Client: The target is a DUF3658 domain-containing protein from Clostridium.

Target sequence: MDFERYSSLMALWEKLKRENSNIRVYEDNQVKSAHIDYFDDMILCYTCKKFMHSVRIIGEVIGKAESYVSDTFIFWRVTELIRNGKISCRGNLGLMRELEIKKNNR

Starting antibody Fv: VH: EVQLVQSGAEVKKPGESLKISCKGSGYSIEDYAMGWVRQMPGEGLEWLGIIWPEEDDTKYSPSFQGQVTISVDKSINTAYLHWSSLKASDTAMYFCARADGDALTGGGYYNYLGPWGQGTLVTVSS VL: EIQMTQSPSTLSASVGDRVTITCRASQSIISHLAWYQQKPGKAPKLLIYKASNLASGVPSRFSASGSGTEFTLTISGLQPDDFATYYCQQYFSTKWAFGQGTKVEIK

Predicted structure:
């Protein structure tokens, strides 16, 4: 995905965050409302203490989730976890294949 | 008070080796990434590279890849910039700077620079 | 990778003037931009981080704004201490890039 398309999606998700809006997820054979951080614990579960490419963690989350979730949405949540100090990173914030992440050791 | 103190000015000839230092005080350098910046006489600022001391890992600007080595000795809280063979075009002021991210981010992509070392003038002439 | 372009290269102004310096990124860097002040023979000093936040100890006559690709630094009521060179820097990517610099000179 090119960065311009990602930036447009990110602007939409930032709007949902500002409005404290829920998202719709599929769980236990039903659609239900959840907070925008619904996948954050799963992201943290797969994030290691050593720097790894973010695409590996994103792939684990997508592959293990009960419901469909896009790689771009999970990547946006990764960047939110970085901003909140839960995940350390290096590389390029706009390119998930060039972004490395690890659990914040501090 | 957090400070970075660099080694003194150097006058060298082409082909000589040189290692300049940047000593941190008031903090542990292993907690933050450290960048090196070059400024040629009368010119702007150029990024040389960055080191993550905890990982002992470096990234270099493509223009400087293979020309300098960045390292850290954590036991004396000091970073280094090393040339194995100086060129006249290496004449410049060299700054170290702490990549000051929020401590919670661990020195990741939210790194602006500060504090800065005072600079080390390197003059390479025949 | 990400290129930073500053304008103007040189700016002549008098004490008390309002001056504006512009920095443009070759791609969106969101708000991952810093501004530095440098005087001859000295290390740069951080003025602004996250595009608009004043660093500790920076006078309130300095302000900055912008996001995406366009950023500005403004000095309202220029003082003698403000004659210096100013640099923008992106930190959206670890391959940092600086603008070419803007020298603010006394008129």
């Amino acid at each position: 995905m090119d960065f311009e398309r990602y930036s447009s999606l990110m602007a939409l998700w930032e709007k949902l965050k500002r409005e404290n809006s829920n998202i719709r997820v599929y769980e236990d054979n039903q659609v239900k409302s959840a907070h925008i951080d619904y996948f954050d614990d799963m992201i943290l579960c797969y994030t290691c203490k050593k720097f790894m490419h973010s695409v590996r963690i994103i792939g684990e989350v997508i592959g293990k989730a009960e419901s469909y979730v896009s790689d771009t949405f999970i990547f946006w949540r990764v960047t939110e976890l970085i901003r909140n100090g839960k995940i350390s990173c290096r590389g390029n914030l706009g390119l998930m294949r060039e972004l490395e992440i690890k659990k914040n050791n501090r | 008070e957090v400070q970075l103190v660099q080694s003194g000015a150097e006058v060298k000839k082409p082909g000589e080796s040189l290692k300049i230092s940047c000593k941190g005080s008031g903090y542990s350098i292993e907690d933050y990434a450290m960048g090196w910046v070059r400024q040629m006489p009368g010119e702007g600022l150029e990024w040389l590279g960055i080191i993550w001391p905890e990982e002992d890992d470096t990234k270099y600007s493509p223009s400087f890849q293979g020309q300098v080595t960045i390292s850290v000795d954590k036991s004396i809280n000091t970073a280094y910039l090393h040339w194995s063979s100086l060129k006249a075009s290496d004449t410049a002021m060299y700054f170290c700077a702490r990549a000051d991210g929020d401590a919670l981010t661990g020195g990741g992509y939210y790194n602006y620079l500060g504090p800065w070392g005072q600079g080390t003038l390197v003059t390479v002439s025949s | 990778e990400i290129q930073m372009t500053q304008s103007p290269s040189t700016l002549s102004a008098s004490v008390g003037d309002r001056v504006t310096i512009t920095c443009r990124a070759s791609q969106s860097i969101i708000s991952h931009l810093a501004w530095y002040q440098q005087k001859p023979g000295k290390a740069p000093k951080l003025l602004i981080y996250k595009a608009s936040n004043l660093a500790s100890g920076v006078p309130s006559r300095f302000s900055a704004s912008g996001s995406g690709t366009e950023f500005t630094l403004t000095i309202s009521g220029l003082q003698p201490d403000d004659f210096a060179t100013y640099y923008c820097q992106q930190y959206f990517s670890t391959k940092w890039a600086f603008g070419q610099g803007t020298k603010v000179e006394i008129k």

Consultant: Everything said here about binding, structures and outcomes alike, comes from computation rather than measurement.

Client: Numbering each chain sequentially, what comes of light-chain S to G at position 28, H to Y at 32 and K to E at 50?

Consultant: The modelled interaction gets much stronger, making this the working design. The starting antibody has no reliable placement. Now Y32 rests against target L93, E50 forms a salt bridge with target R83, and G28 grazes target F3. Swapping lysine for an acid plausibly suits the arginine, though no substitution can be credited alone.

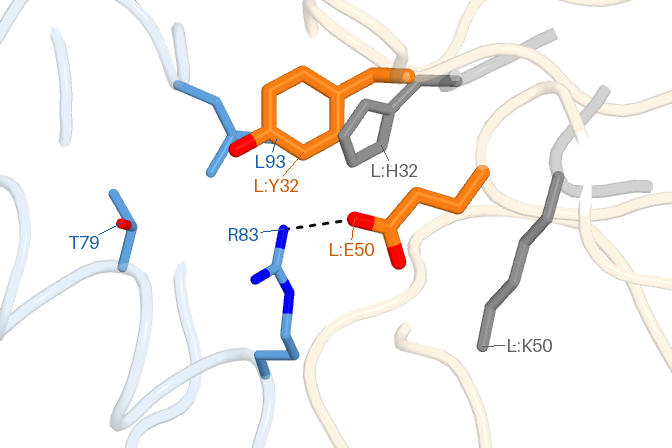
Light-chain H to Y at 32 and K to E at 50 near target T79, R83 and L93, with old side chains gray, new ones orange and target residues blue. Here and below, any dashes link polar atoms that lie close in one sampled model; the text counts only contacts that most of the models share.

Client: What about heavy-chain Y to F at position 32, W to Y at 52 and E to D at 55?

Consultant: The modelled interface deteriorates. F32 lacks tyrosine's hydrogen bond to target R106, positions 52 and 55 both leave target F51, and the shorter acid pairs with target R90 instead of K102. The antibody shifts, losing hydrogen bonds to target R83 and G91. We keep the working design.

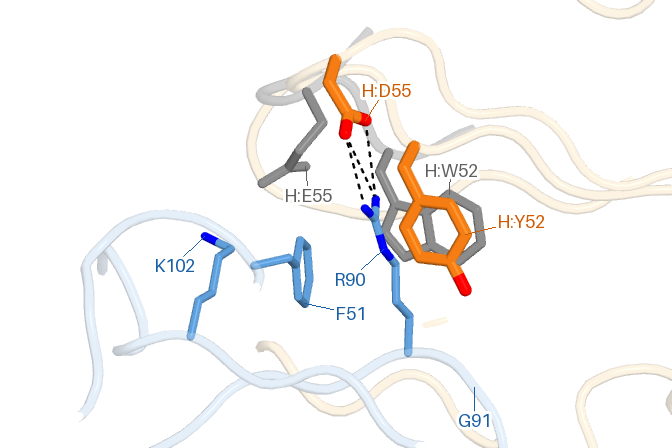
Heavy-chain W to Y at 52 and E to D at 55, with target F51, R90 and K102.

Client: And light-chain F to D at position 92?

Consultant: That is predicted to be severely damaging, so F92 stays. Its ring lies against target F3, N92 and G94, while its backbone hydrogen-bonds to target L93. Aspartate leaves no dependable binding mode, probably because a small charged group suits this largely nonpolar contact poorly.

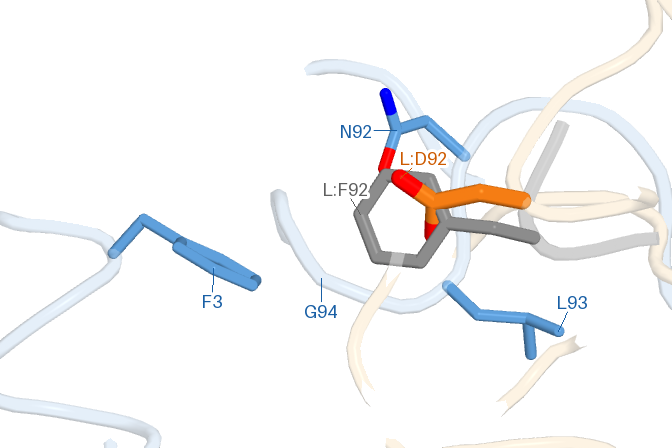
Light-chain F to D at 92, overlaid on the earlier pose beside target F3, N92, L93 and G94.

Client: Light-chain I to R at position 29?

Consultant: The modelled interaction gets far weaker, and the placement becomes uncertain. I29 only brushes target F3, which hardly explains this; perhaps it supports its own loop. It stays.

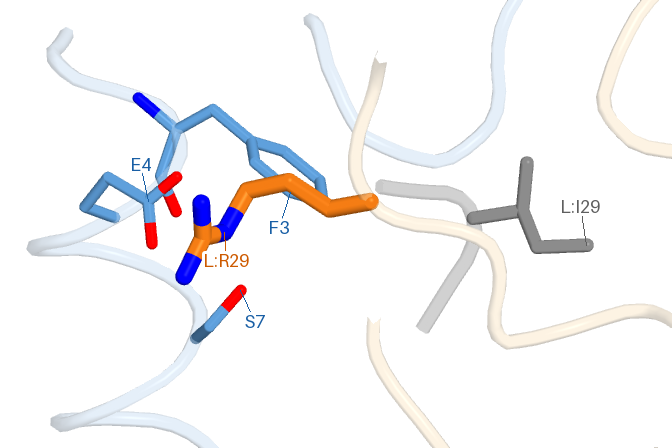
Light-chain I to R at 29, overlaid on the earlier pose near target F3, E4 and S7.

Client: How does heavy-chain E to G at position 55 fare?

Consultant: It is predicted to be highly deleterious and is dropped. Glutamate lies along target F51 and forms a salt bridge with target K102. Glycine offers neither reach nor charge, which may be why no convincing complex emerges.

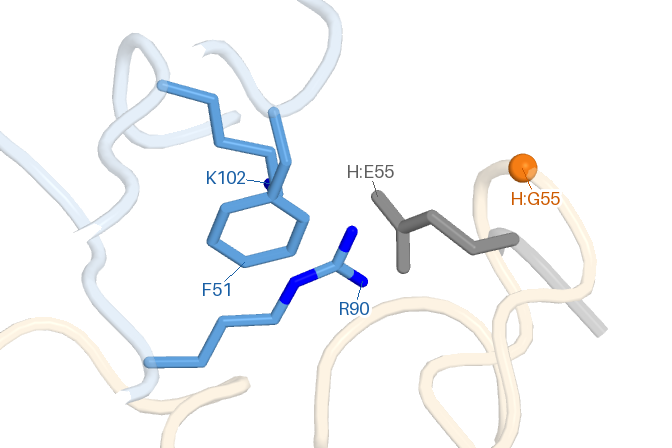
Heavy-chain E to G at 55, with target F51, R90 and K102.

Client: Take light-chain Y to F at position 32, S to G at 93 and T to V at 94.

Consultant: The modelled interface deteriorates sharply, with no trustworthy placement, so none is kept. In the working design, Y32 meets target L93, S93 skims target G91, and T94 hydrogen-bonds to that glycine's backbone. Each substitution removes a hydroxyl, but their effects cannot be separated.

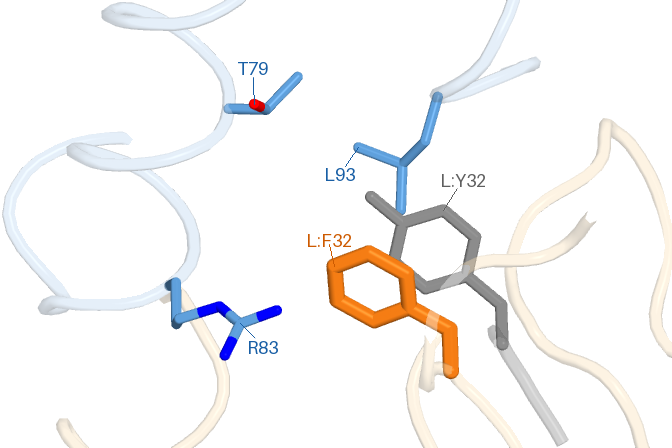
Light-chain Y to F at 32, with target T79, R83 and L93.

Client: Heavy-chain Y to W at position 32?

Consultant: This is predicted to be neutral and is not adopted. Tyrosine leans on target R106 and hydrogen-bonds to it, whereas tryptophan makes no consistent contact. That interaction therefore seems dispensable.

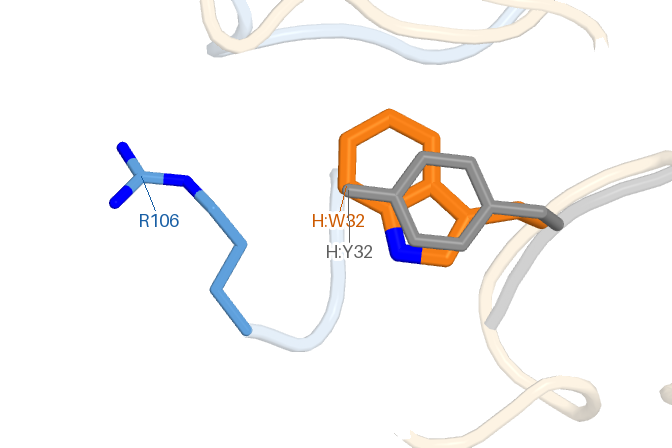
Heavy-chain Y to W at 32, with target R106.

Client: Suppose heavy-chain Y to E at position 32 comes with G to E at both 107 and 108.

Consultant: The modelled interaction gets much weaker, and the placement is unresolved. Before, Y32 meets target R106, G107 grazes target R83, and G108 makes a backbone hydrogen bond with R83. Glutamates might crowd or reshape this glycine-rich loop. The working design stands.

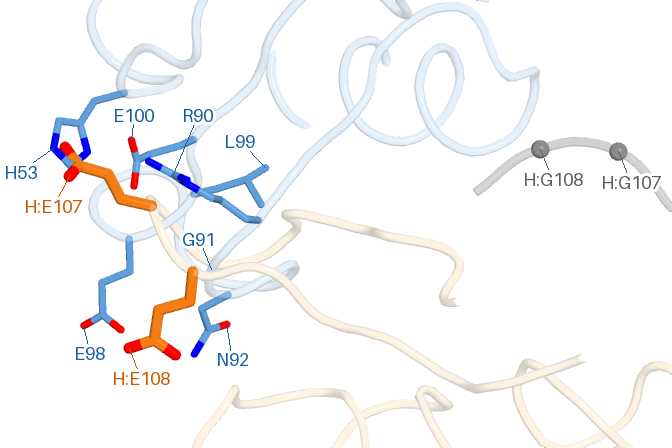
Heavy-chain G to E at 107 and 108, overlaid on the earlier pose near target R90, E98 and E100.

Client: What does light-chain Y to R at position 32 do?

Consultant: It is predicted to be damaging, so tyrosine remains. Arginine still reaches target L93 but brings positive charge close to target R83, a likely repulsion. Elsewhere, gains at target C89 come with losses at target F3 and R106.

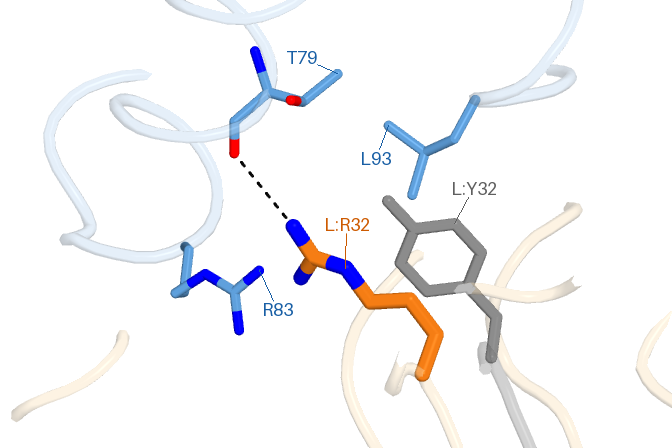
Light-chain Y to R at 32, with target T79, R83 and L93.

Client: And light-chain I to V at position 30?

Consultant: The modelled interaction is essentially unchanged. Isoleucine touches target F3 and M10; the shorter valine retains only M10, apparently at little cost. We keep isoleucine.

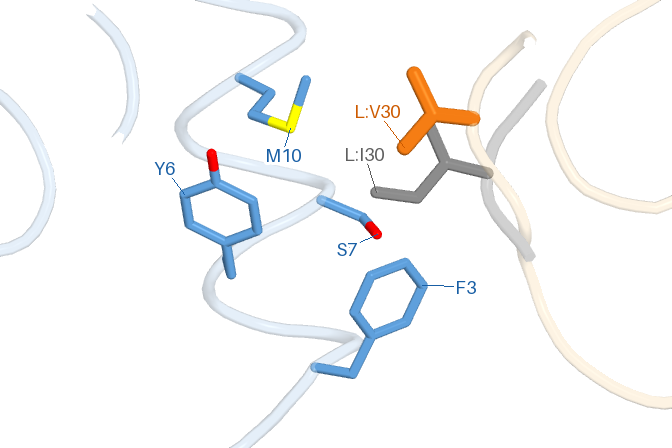
Light-chain I to V at 30, with target F3, Y6, S7 and M10.

Client: What about light-chain G to S at position 28, I to R at 30 and F to L at 92?

Consultant: The combination is predicted to be tolerated, without displacing the working design. S28 sits more firmly against target F3, and R30 trades target M10 for Y6. L92 gives up target F3, N92 and G94, but nestles against L93 and keeps the backbone hydrogen bond. Gains and losses may cancel.

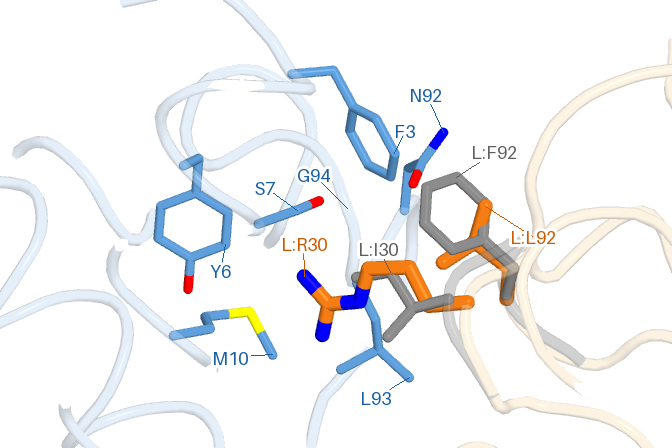
Light-chain F to L at 92 and I to R at 30, with target F3, Y6, M10 and L93.

Client: Light-chain T to D at position 94?

Consultant: That is predicted to be beneficial and joins the working design. Aspartate preserves threonine's hydrogen bonding to the backbone of target G91 and adds close packing there. A snugger fit of a small polar residue may explain the gain.

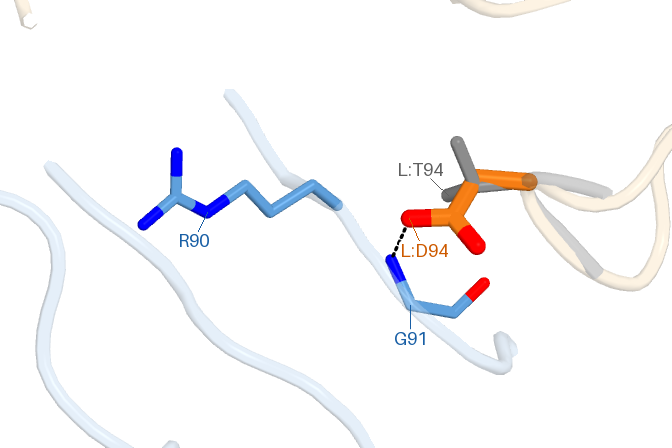
Light-chain T to D at 94, with target R90 and G91.

Client: Consider heavy-chain D to P at position 31, with light-chain Y to R at 32 and E to R at 50.

Consultant: The modelled interface deteriorates greatly, so all are discarded. P31 gains packing and a backbone hydrogen bond with target R106, and R32 still meets target L93. However, R50 loses glutamate's salt bridge to target R83. Adding positive charge around that arginine is the likely problem.

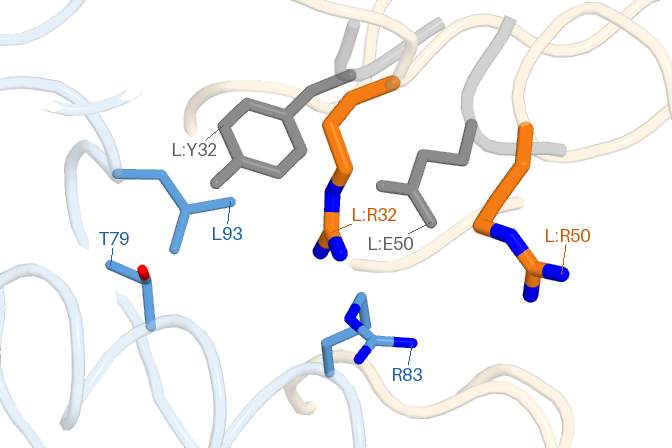
Light-chain Y to R at 32 and E to R at 50, with target T79, R83 and L93.

Client: How about light-chain F to M at position 92?

Consultant: The modelled interaction gets stronger, and M92 is carried forward. Methionine keeps phenylalanine's contacts and also presses against target L93, perhaps because a flexible nonpolar chain follows this surface better. Heavy-chain Y109 also gains a backbone hydrogen bond with target I82.

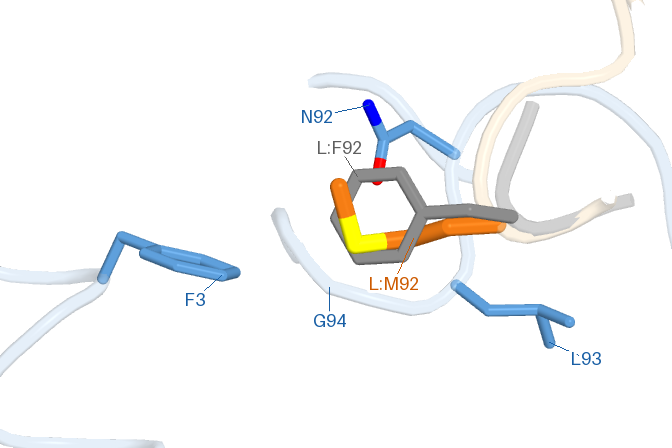
Light-chain F to M at 92, with target F3, N92, L93 and G94.

Client: Heavy-chain Y to S at position 110?

Consultant: It is predicted to be neutral, leaving the working design unchanged. Tyrosine contacts target I82, R83 and L93 and hydrogen-bonds to R83. Serine merely skims target I82 and C89, and heavy-chain Y109 loses its backbone bond. The contacts don't explain why this costs so little.

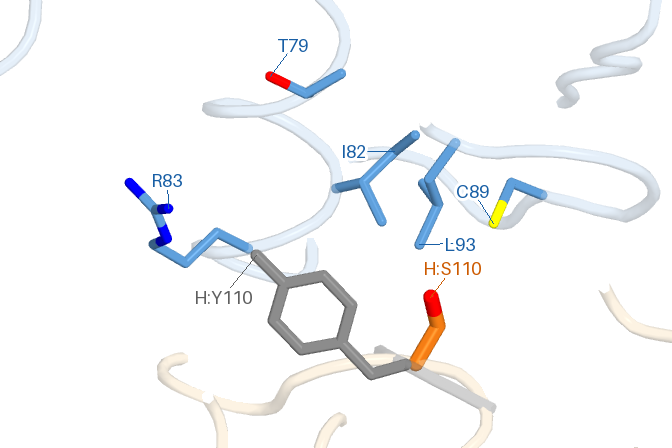
Heavy-chain Y to S at 110, with target I82, R83, C89 and L93.

Client: And heavy-chain S to N at position 28 and Y to S at 110, plus light-chain I to Y at 30?

Consultant: Together they are predicted to be advantageous, giving a new working design. Light-chain Y30 extends isoleucine's coverage of target F3, Y6 and M10 to S7 and G94, although light-chain M92 leaves F3. Neither heavy-chain replacement has a lasting contact, and S110 alone is neutral, so the broad ring is the likeliest contributor, though not isolated.

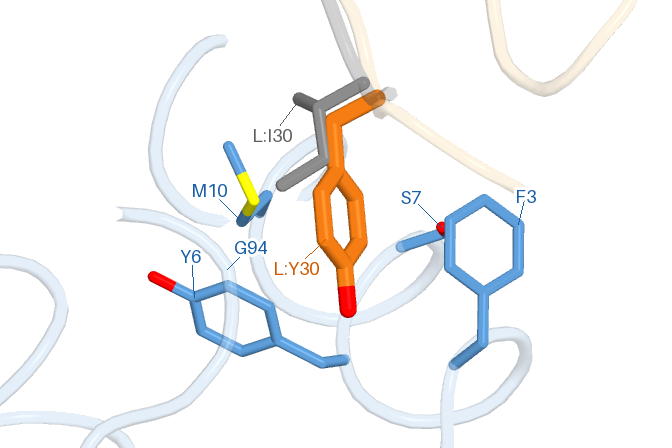
Light-chain I to Y at 30, with target F3, Y6, S7, M10 and G94.

Client: What of heavy-chain Y to W at position 32 and L to F at 104, with light-chain Y to V at 91?

Consultant: The modelled interface holds about level, and none is retained. Either ring at 32 rests on target R106, position 104 stays clear of the target, and 91 only grazes target L93 either way.

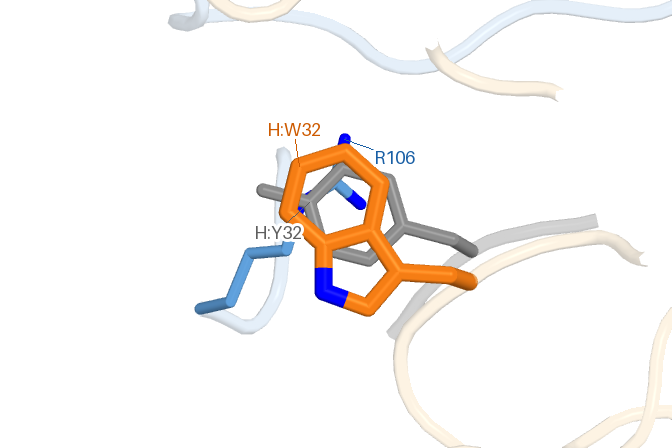
Heavy-chain Y to W at 32, with target R106.

Client: Light-chain Y to R at position 30?

Consultant: That is predicted to be strongly deleterious, so Y30 stays. Arginine keeps target F3, Y6 and M10 but loses S7 and G94. Its earlier tolerance comes in a combination, measured against isoleucine; tyrosine seems to add coverage that neither supplies.

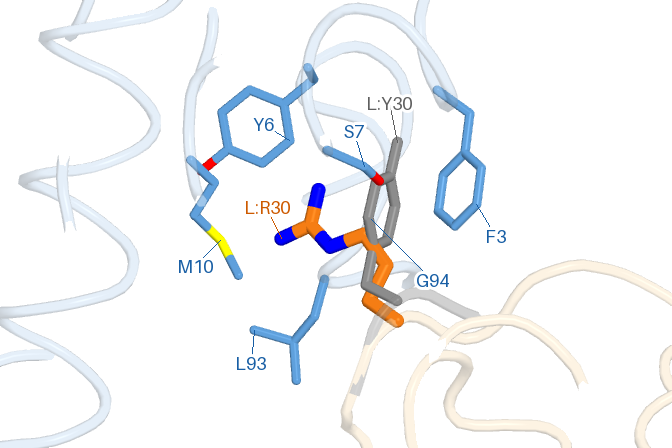
Light-chain Y to R at 30, with target F3, Y6, S7, M10 and G94.

Client: Which design is best overall, and what does this target want?

Consultant: The best carries light-chain G28, Y30, Y32, E50, M92 and D94 with heavy-chain N28 and S110. Its modelled interaction is far stronger than at the start, and its interface is confidently predicted.

Final sequence: VH: EVQLVQSGAEVKKPGESLKISCKGSGYNIEDYAMGWVRQMPGEGLEWLGIIWPEEDDTKYSPSFQGQVTISVDKSINTAYLHWSSLKASDTAMYFCARADGDALTGGGYSNYLGPWGQGTLVTVSS VL: EIQMTQSPSTLSASVGDRVTITCRASQGIYSYLAWYQQKPGKAPKLLIYEASNLASGVPSRFSASGSGTEFTLTISGLQPDDFATYYCQQYMSDKWAFGQGTKVEIK

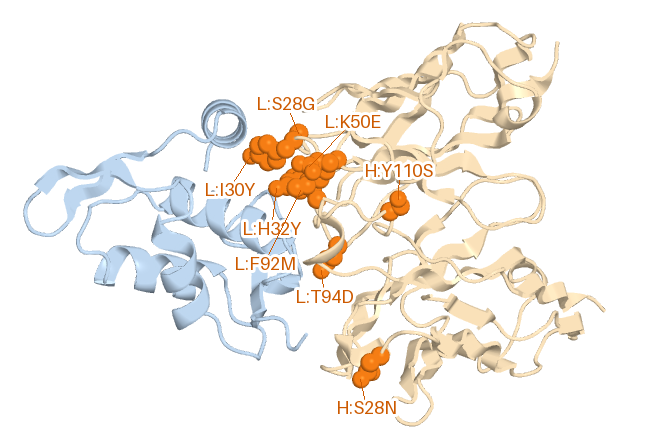
The whole final complex, with the target pale blue, the binder pale orange and side chains differing from the start as orange spheres.

Consultant: On the light chain, the predictions favor tyrosine at 30 across the target helix bearing F3 and M10, tyrosine at 32 and flexible, nonpolar methionine at 92 against target L93, and aspartate at 94 against target G91.

They also favor acids facing the target's basic residues: light-chain E50 with R83, heavy-chain E54 and E55 with K102, heavy-chain D57 with R90, and heavy-chain D102 with R106. Heavy-chain W52 covers target F51 and R90. Of these heavy-chain positions, only 55 is varied alone, while heavy-chain 32 and 110 appear more forgiving.

The predictions argue against positive charge near target R83, arginine replacing light-chain I29 or Y30, aspartate at light-chain 92, glycine at heavy-chain 55 and, less certainly, glutamates at heavy-chain 107 and 108.